Side-chain swaps in a nanobody against a grapevine ADP-ribosyl cyclase

The target is ADP-ribosyl cyclase/cyclic ADP-ribose hydrolase from Vitis vinifera: MCNLISSSSTSVLRWNHDVFLSFRGEDTRYKFTDHLYAALVNKGIRTFRDDKLKRGEEIAPLLLKVIEESRLSIVVFSENYASSRWCLDELVKIMECRQKIRQILVPIFYHVDPSDLRTQKGSFEKSFASHERHGRDSKEKIQRWRAALTEASNLSGWHLFEGYESEHIKKNH

The starting nanobody, numbered sequentially along its chain, is: EVQLVESGGGLVQAGESLRLSCAASGSLEGAIIMGWYRQPPGKQREGVAAILVGLPTQYAESVKGRFAISKANAKNTVYLQMNSLRPEDTAVYYCKVYTVKGEYWGQGTQVTVSS

This is the structural model for those sequences.
Amino acid sequence: MCNLISSSSTSVLRWNHDVFLSFRGEDTRYKFTDHLYAALVNKGIRTFRDDKLKRGEEIAPLLLKVIEESRLSIVVFSENYASSRWCLDELVKIMECRQKIRQILVPIFYHVDPSDLRTQKGSFEKSFASHERHGRDSKEKIQRWRAALTEASNLSGWHLFEGYESEHIKKNH
Amino acid sequence: EVQLVESGGGLVQAGESLRLSCAASGSLEGAIIMGWYRQPPGKQREGVAAILVGLPTQYAESVKGRFAISKANAKNTVYLQMNSLRPEDTAVYYCKVYTVKGEYWGQGTQVTVSS
Repeated sequence: MCNLISSSSTSVLRWNHDVFLSFRGEDTRYKFTDHLYAALVNKGIRTFRDDKLKRGEEIAPLLLKVIEESRLSIVVFSENYASSRWCLDELVKIMECRQKIRQILVPIFYHVDPSDLRTQKGSFEKSFASHERHGRDSKEKIQRWRAALTEASNLSGWHLFEGYESEHIKKNH
Repeated sequence: EVQLVESGGGLVQAGESLRLSCAASGSLEGAIIMGWYRQPPGKQREGVAAILVGLPTQYAESVKGRFAISKANAKNTVYLQMNSLRPEDTAVYYCKVYTVKGEYWGQGTQVTVSS
């Protein structure tokens, strides 16, 4: 799945981005993710942010390649993250790259308890019930989504229950 | 490449304070996240406090109001001030830094809080 060349010791790969941001824009668009993106860019960190404003049920193949070509991925887990098939497809790809090419994954739990992701309870339970009810995705694909969430939730990450992002930006201008 | 060395741990009584230091061998200017984890006896490692680029400091609920994380960029050092210590704060405390090039851990410093 990750298309890296089998030559092992000195990758001929050139990273097209330093950071890939995976997030649910509905939950984070105007505050957390915008501030995180601006802070990364201000530090000279090449950051890809897919806004996902356009309608679409399937992740674009080109986006999967962007994930492969990023040095690390930051995944912002939020209340409605798992309601998006696009986000879930991104997560599966990110977990694959972590496993196969040792890509760094930085999980951020934004106003969600990692135990709810691990057990798919609360808002995640509702999201998966909706996916199963719609019948658009195979049981195998839904299980891959669930497995990716469980595995990602077991990684050492950071809880963000509250944040005041605007003060940090004002201080540096 | 960054190496992290923690110091400041020790044995204290409940209610006392400790200040942990994490000295980095290189600049912390490129760090995305800097923070502290802890591993209590027989338990999994858990996040304690973090500085995330562009955001306010973050704390686990169990330490909020008692612990304070800070950094001194000129010294390439991250601090954890731990006040009103409780026996359940007993753990090995680890410094952690994420950069675009890597995830780096310190070796840990023991904090033991007796009642």

Every structure and effect reported here rests on a computed prediction of the interface, not on measurement.

The first variant of the nanobody is I32V+G54Y. In CDR1, I32 rests against target L40 and L72, while G54 in CDR2 grazes target A39. The pair is predicted to be deleterious. V32 only brushes target L72 and I74, and Y54 lies against target H35 and A39. Looser CDR1 packing or bulk beside the target helix could be responsible, and the starting design remains the parent.

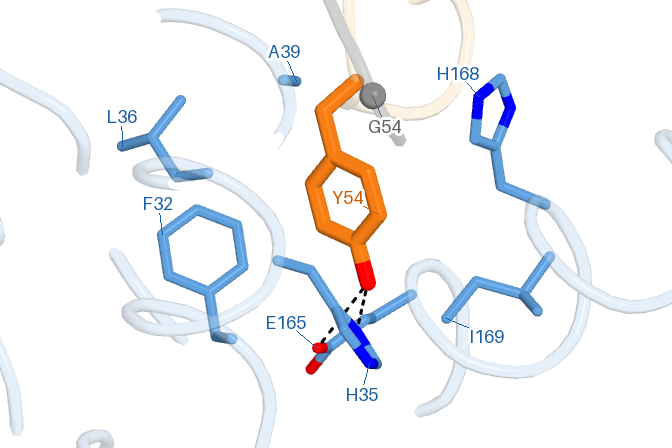
G54Y near target H35 and A39, with the old side chain gray, the new one orange and target residues blue. These views use one predicted model apiece and draw its polar contacts as dashes; the text follows the consensus of the predictions, so the two can differ.

L52V+Y98G alters L52 in CDR2, which contacts target I108, and Y98 in CDR3, which covers target I104 and V106 and hydrogen-bonds to the S156 backbone. Predicted affinity falls sharply. V52 makes only glancing contacts, G98 has no stable partner, and the nanobody shifts. Removing nonpolar surface from two loops at once is a likely cause.

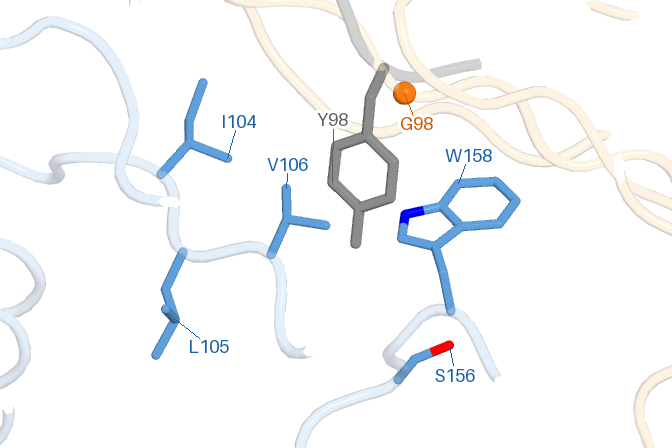
Y98G beside target I104, V106 and S156.

In Q58I+G102Y, the original CDR2 glutamine leans on target L160 and the CDR3 glycine skims target I104. The combination is predicted to be neutral and is not kept. I58 reaches target W158 as well as L160, but Y102 still only skims I104. Binder K101 approaches target R71, where like charges may offset the added packing.

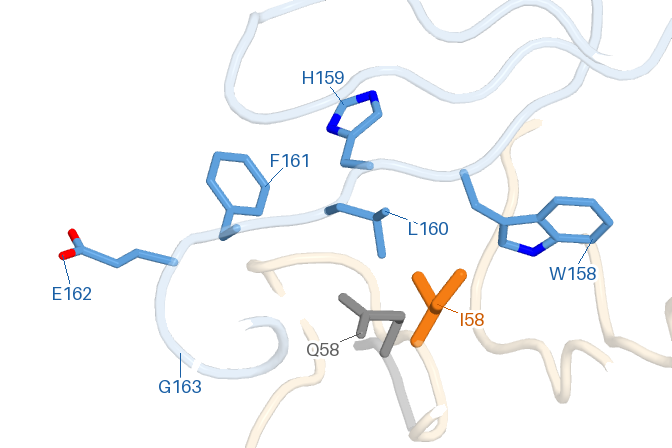
Q58I with target W158 and L160.

G54Y+V100E replaces the glycine beside target A39 along with V100, a CDR3 residue seated against target L72. This variant ranks far lower than the parent, and no reliable binding pose emerges. A carboxylate would plausibly be costly against leucine, although its effect cannot be separated from that of the tyrosine.

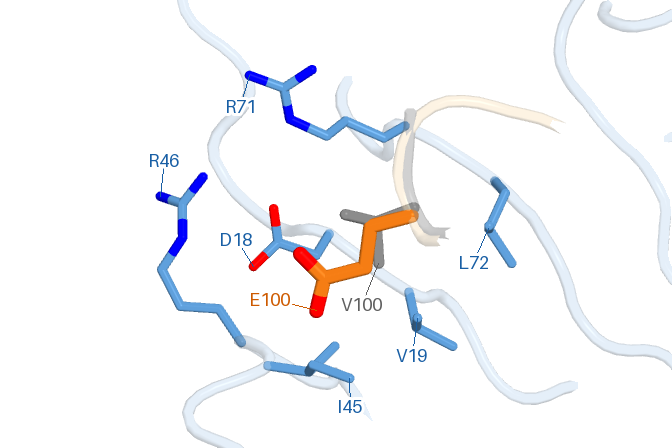
V100E overlaid on the parent's pose, near target D18, R71 and L72.

Y98S+E103N removes the CDR3 ring that contacts target I104, V106 and S156, together with a glutamate at the edge of I104. The swaps are predicted to be tolerated, and the parent is unchanged. S98 lightly touches target V106 and W158, N103 brushes the target strand from I104 to V106, and binder K96 meets target W158. These contacts may compensate for the ring, which appears dispensable in this setting.

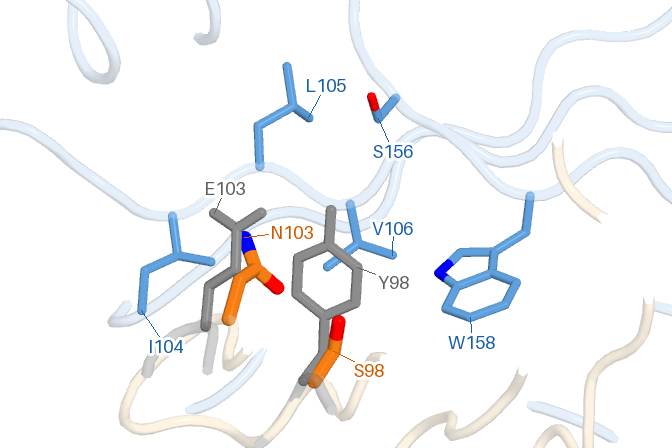
Y98S+E103N alongside target I104, V106 and W158.

Q58M changes only the CDR2 glutamine lying against target L160. Predicted affinity is lower. The methionine leaves L160 and scarcely reaches target W158, while the pose moves and binder V100 loses target L72. Greater hydrophobicity alone does not seem to secure this position.

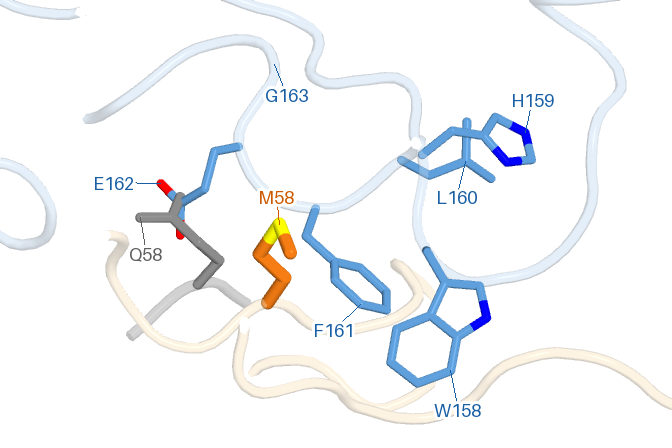
Q58M next to target residues W158 to G163.

K101M removes a CDR3 charge in marginal contact with target R71 and I104. The swap is predicted to be neutral and is not adopted. M101 retains only a faint contact with R71, suggesting that any repulsion between the lysine and the arginine costs little.

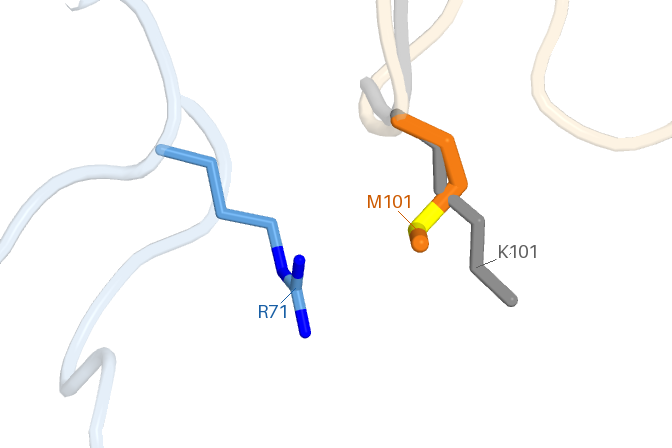
K101M and target R71.

I32A+V100M alters both binder residues that sit against target L72, of which I32 also contacts target L40. The pair is predicted to be severely damaging, and the nanobody cannot be placed with confidence. Alanine may leave this nonpolar patch underfilled, methionine may crowd it, or both.

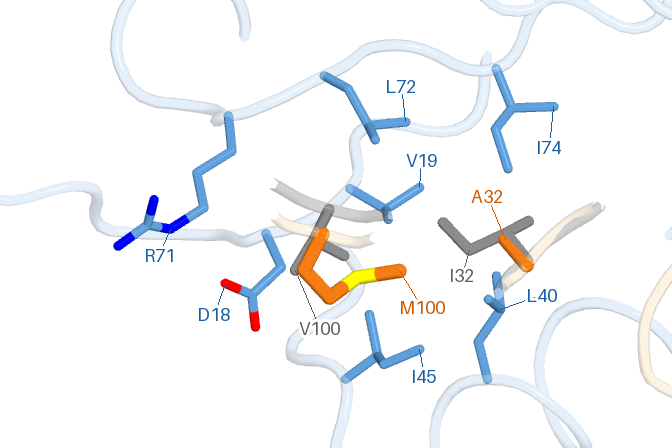
I32A+V100M superposed on the parent's pose, with target L40, I45 and L72.

Q58W puts a large aromatic ring where glutamine meets target L160. The variant ranks lower. W58 spreads across target W158, L160 and Y164, so the contacts, which are broader than before, do not explain the result.

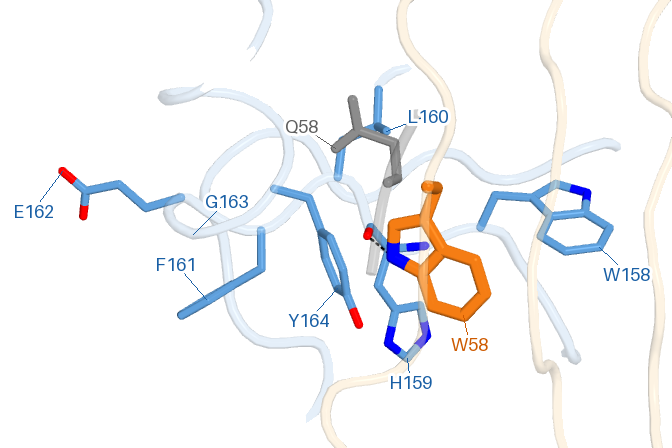
Q58W among target W158, L160 and Y164.

G35W enlarges a CDR1 glycine that just reaches target W158. Predicted affinity falls. The new tryptophan finds no lasting target contact, and the nanobody settles differently, with its V100 parted from target L72. There is probably too little room here for an indole ring in the original arrangement.

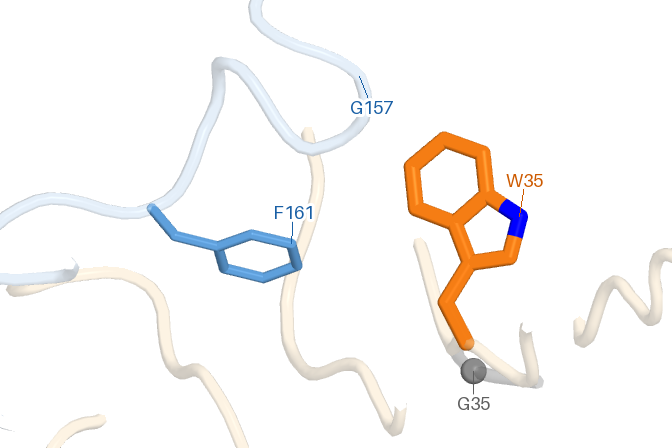
G35W near target G157 and F161, with the parent laid onto the variant's pose.

G54I adds a branched nonpolar side chain where CDR2 passes close to target A39. It is predicted to be deleterious. I54 does contact target H35, L36 and A39, but the pose changes and binder E61 comes near the like-charged target E167. Together with the tyrosine variants, this suggests that bulky hydrophobic groups fit poorly here.

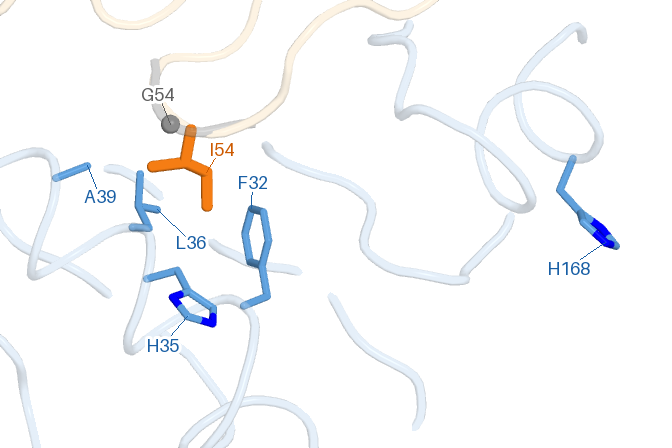
G54I beside target H35, L36 and A39.

I32N substitutes a polar amide for the CDR1 isoleucine against target L40 and L72. Predicted affinity is much lower, and the modelled pose is too uncertain to assign contacts. Because the two side chains are similar in size, the likely problem is polarity, as leucine side chains offer a buried amide no hydrogen bonds.

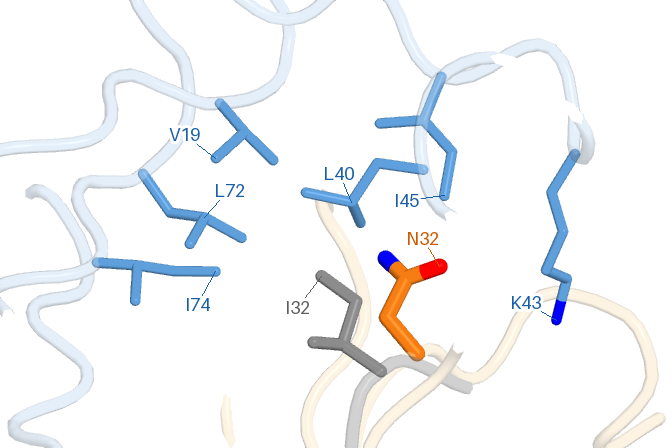
I32N with target L40, L72 and I74.

A50K+Q58L changes two CDR2 residues that rest on target W158 and L160, respectively. The variant ranks lower than the parent. K50 hydrogen-bonds to target S156, and both new side chains contact W158. In the altered pose, however, binder I32, Y37 and Y98 lose their packing against target L40, W158 and V106, respectively. The new contacts seem a poor exchange for those displaced.

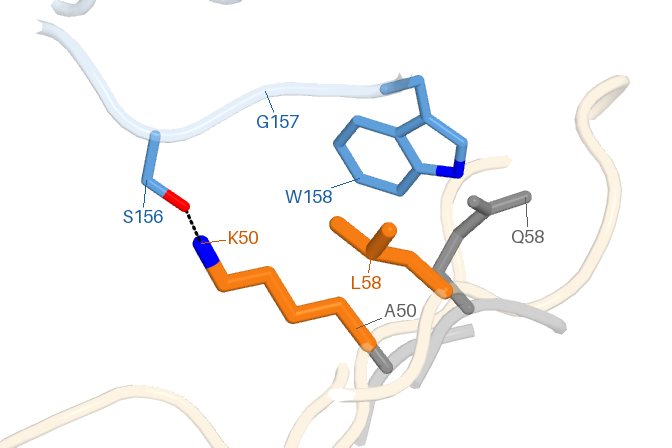
A50K+Q58L near target S156, G157 and W158, with the parent laid onto the variant's pose.

G54D introduces a short acidic side chain at the CDR2 glycine bordering target A39. Predicted affinity rises, and this variant becomes the parent. D54 lightly contacts target A39 and K43, while binder L52 gains packing against target L36. Attraction to the lysine's positive charge, which neither tyrosine nor isoleucine supplies, is a plausible explanation.

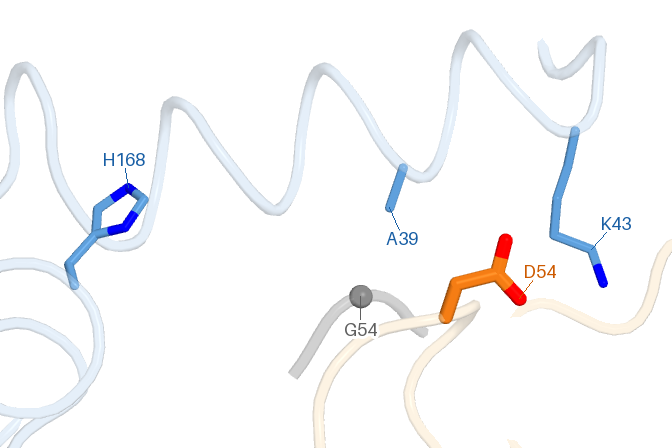
G54D with target A39, K43 and H168.

A31V+I32V changes adjacent CDR1 residues on the new parent. A31 has no consistent target contact, whereas I32 lies against target L40 and L72. The pair is predicted to be advantageous and is carried forward. V31 grazes target I45, and V32 makes light contacts with target L40, I45, L72 and I74. The two valines may spread more evenly over this nonpolar patch, but neither swap is tested alone, so neither can take the credit.

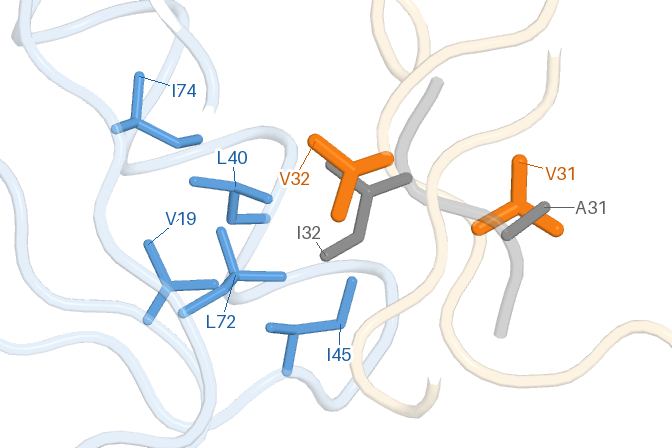
A31V+I32V facing target L40, I45, L72 and I74.

L55V shortens a CDR2 leucine that, in the current parent, nestles among target F32, H35 and L36. Predicted affinity is lower, so the leucine stays. V55 loses F32 and only skims target H35, L36 and A39. The longer side chain appears necessary to reach along this helix.

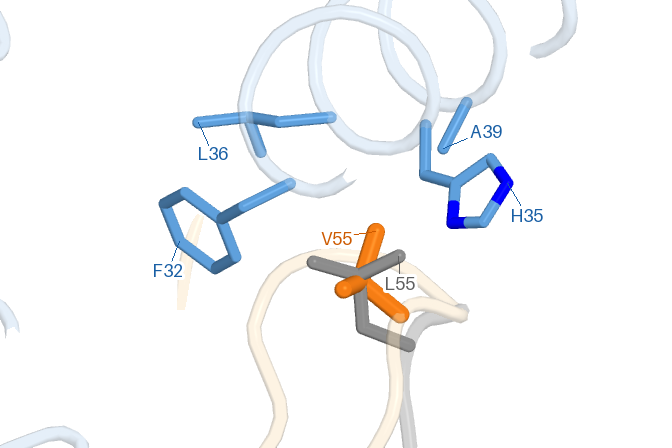
L55V beside target F32, H35, L36 and A39.

K101Y replaces the CDR3 lysine at the fringe of target R71 and I104. It is predicted to be tolerated, without a gain that would change the parent. Y101 lies against R71, as aromatic rings often do with arginine, but this position again seems to contribute little.

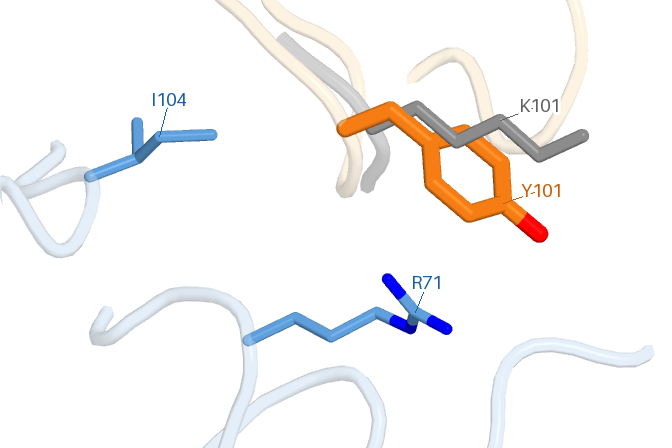
K101Y with target R71 and I104.

P56I+V100I changes a CDR2 proline that has no persistent target contact in this parent, and the CDR3 valine now lodged against target D18, R71 and L72. The pair is predicted to be damaging and is not kept. I56 meets target F32, but the nanobody moves, its L55 loses target F32 and L36, and I100 lacks the L72 contact. Either the loss of proline's rigidity or the added bulk in CDR3 could disturb the fit.

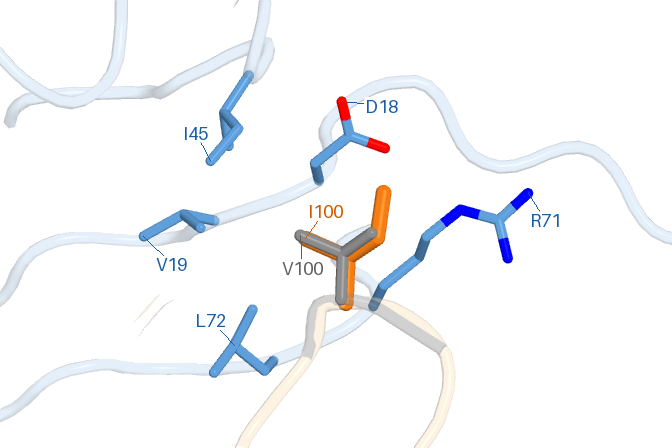
V100I near target D18, R71 and L72.

The best design overall carries A31V+I32V+G54D and ranks higher than the start, with a moderately confident predicted interface. Its sequence is: EVQLVESGGGLVQAGESLRLSCAASGSLEGVVIMGWYRQPPGKQREGVAAILVDLPTQYAESVKGRFAISKANAKNTVYLQMNSLRPEDTAVYYCKVYTVKGEYWGQGTQVTVSS

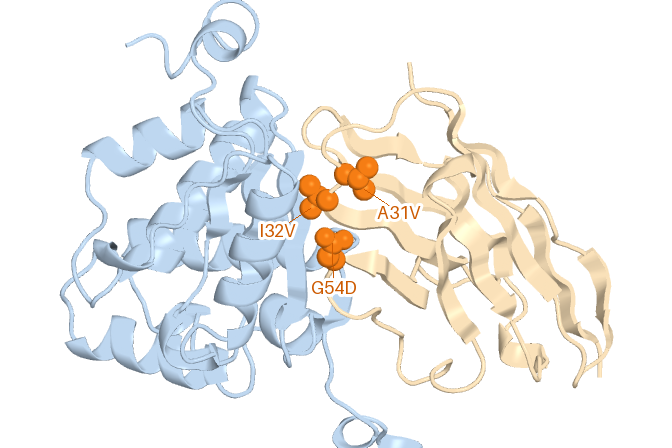
The final complex, with the target pale blue, the nanobody pale orange and the side chains of A31V+I32V+G54D as orange spheres.

The predictions favor a binder that covers the target's nonpolar surfaces with closely fitting side chains and adds a well-placed charge. Against the target helix, binder L52, V53 and L55 together cover F32, H35, L36, A39 and L40, with leucine preferred to valine at 55. Binder position 54 favors aspartate, which forms a salt bridge with target K43 in the final model. Target W158 is met by binder I33, A50 and framework Y37, which also hydrogen-bonds to it and to the target S156 backbone, while binder Q58 rests on target L160. Around target I45 and L72, the favored combination is valine at binder positions 31, 32 and 100. Binder Y98 covers target I104 and V106, although serine is tolerated there alongside E103N, and binder position 101 accepts varied side chains.

The predictions argue against a polar residue at binder position 32, bulky hydrophobic groups at 35 or 54, and methionine or tryptophan at 58. Shrinking binder L52 or replacing A50, P56 or V100 also looks unfavorable, though that evidence comes only from paired swaps. Added contacts are not enough in themselves, since every variant that shifts the nanobody into a different pose has lower predicted affinity than its parent.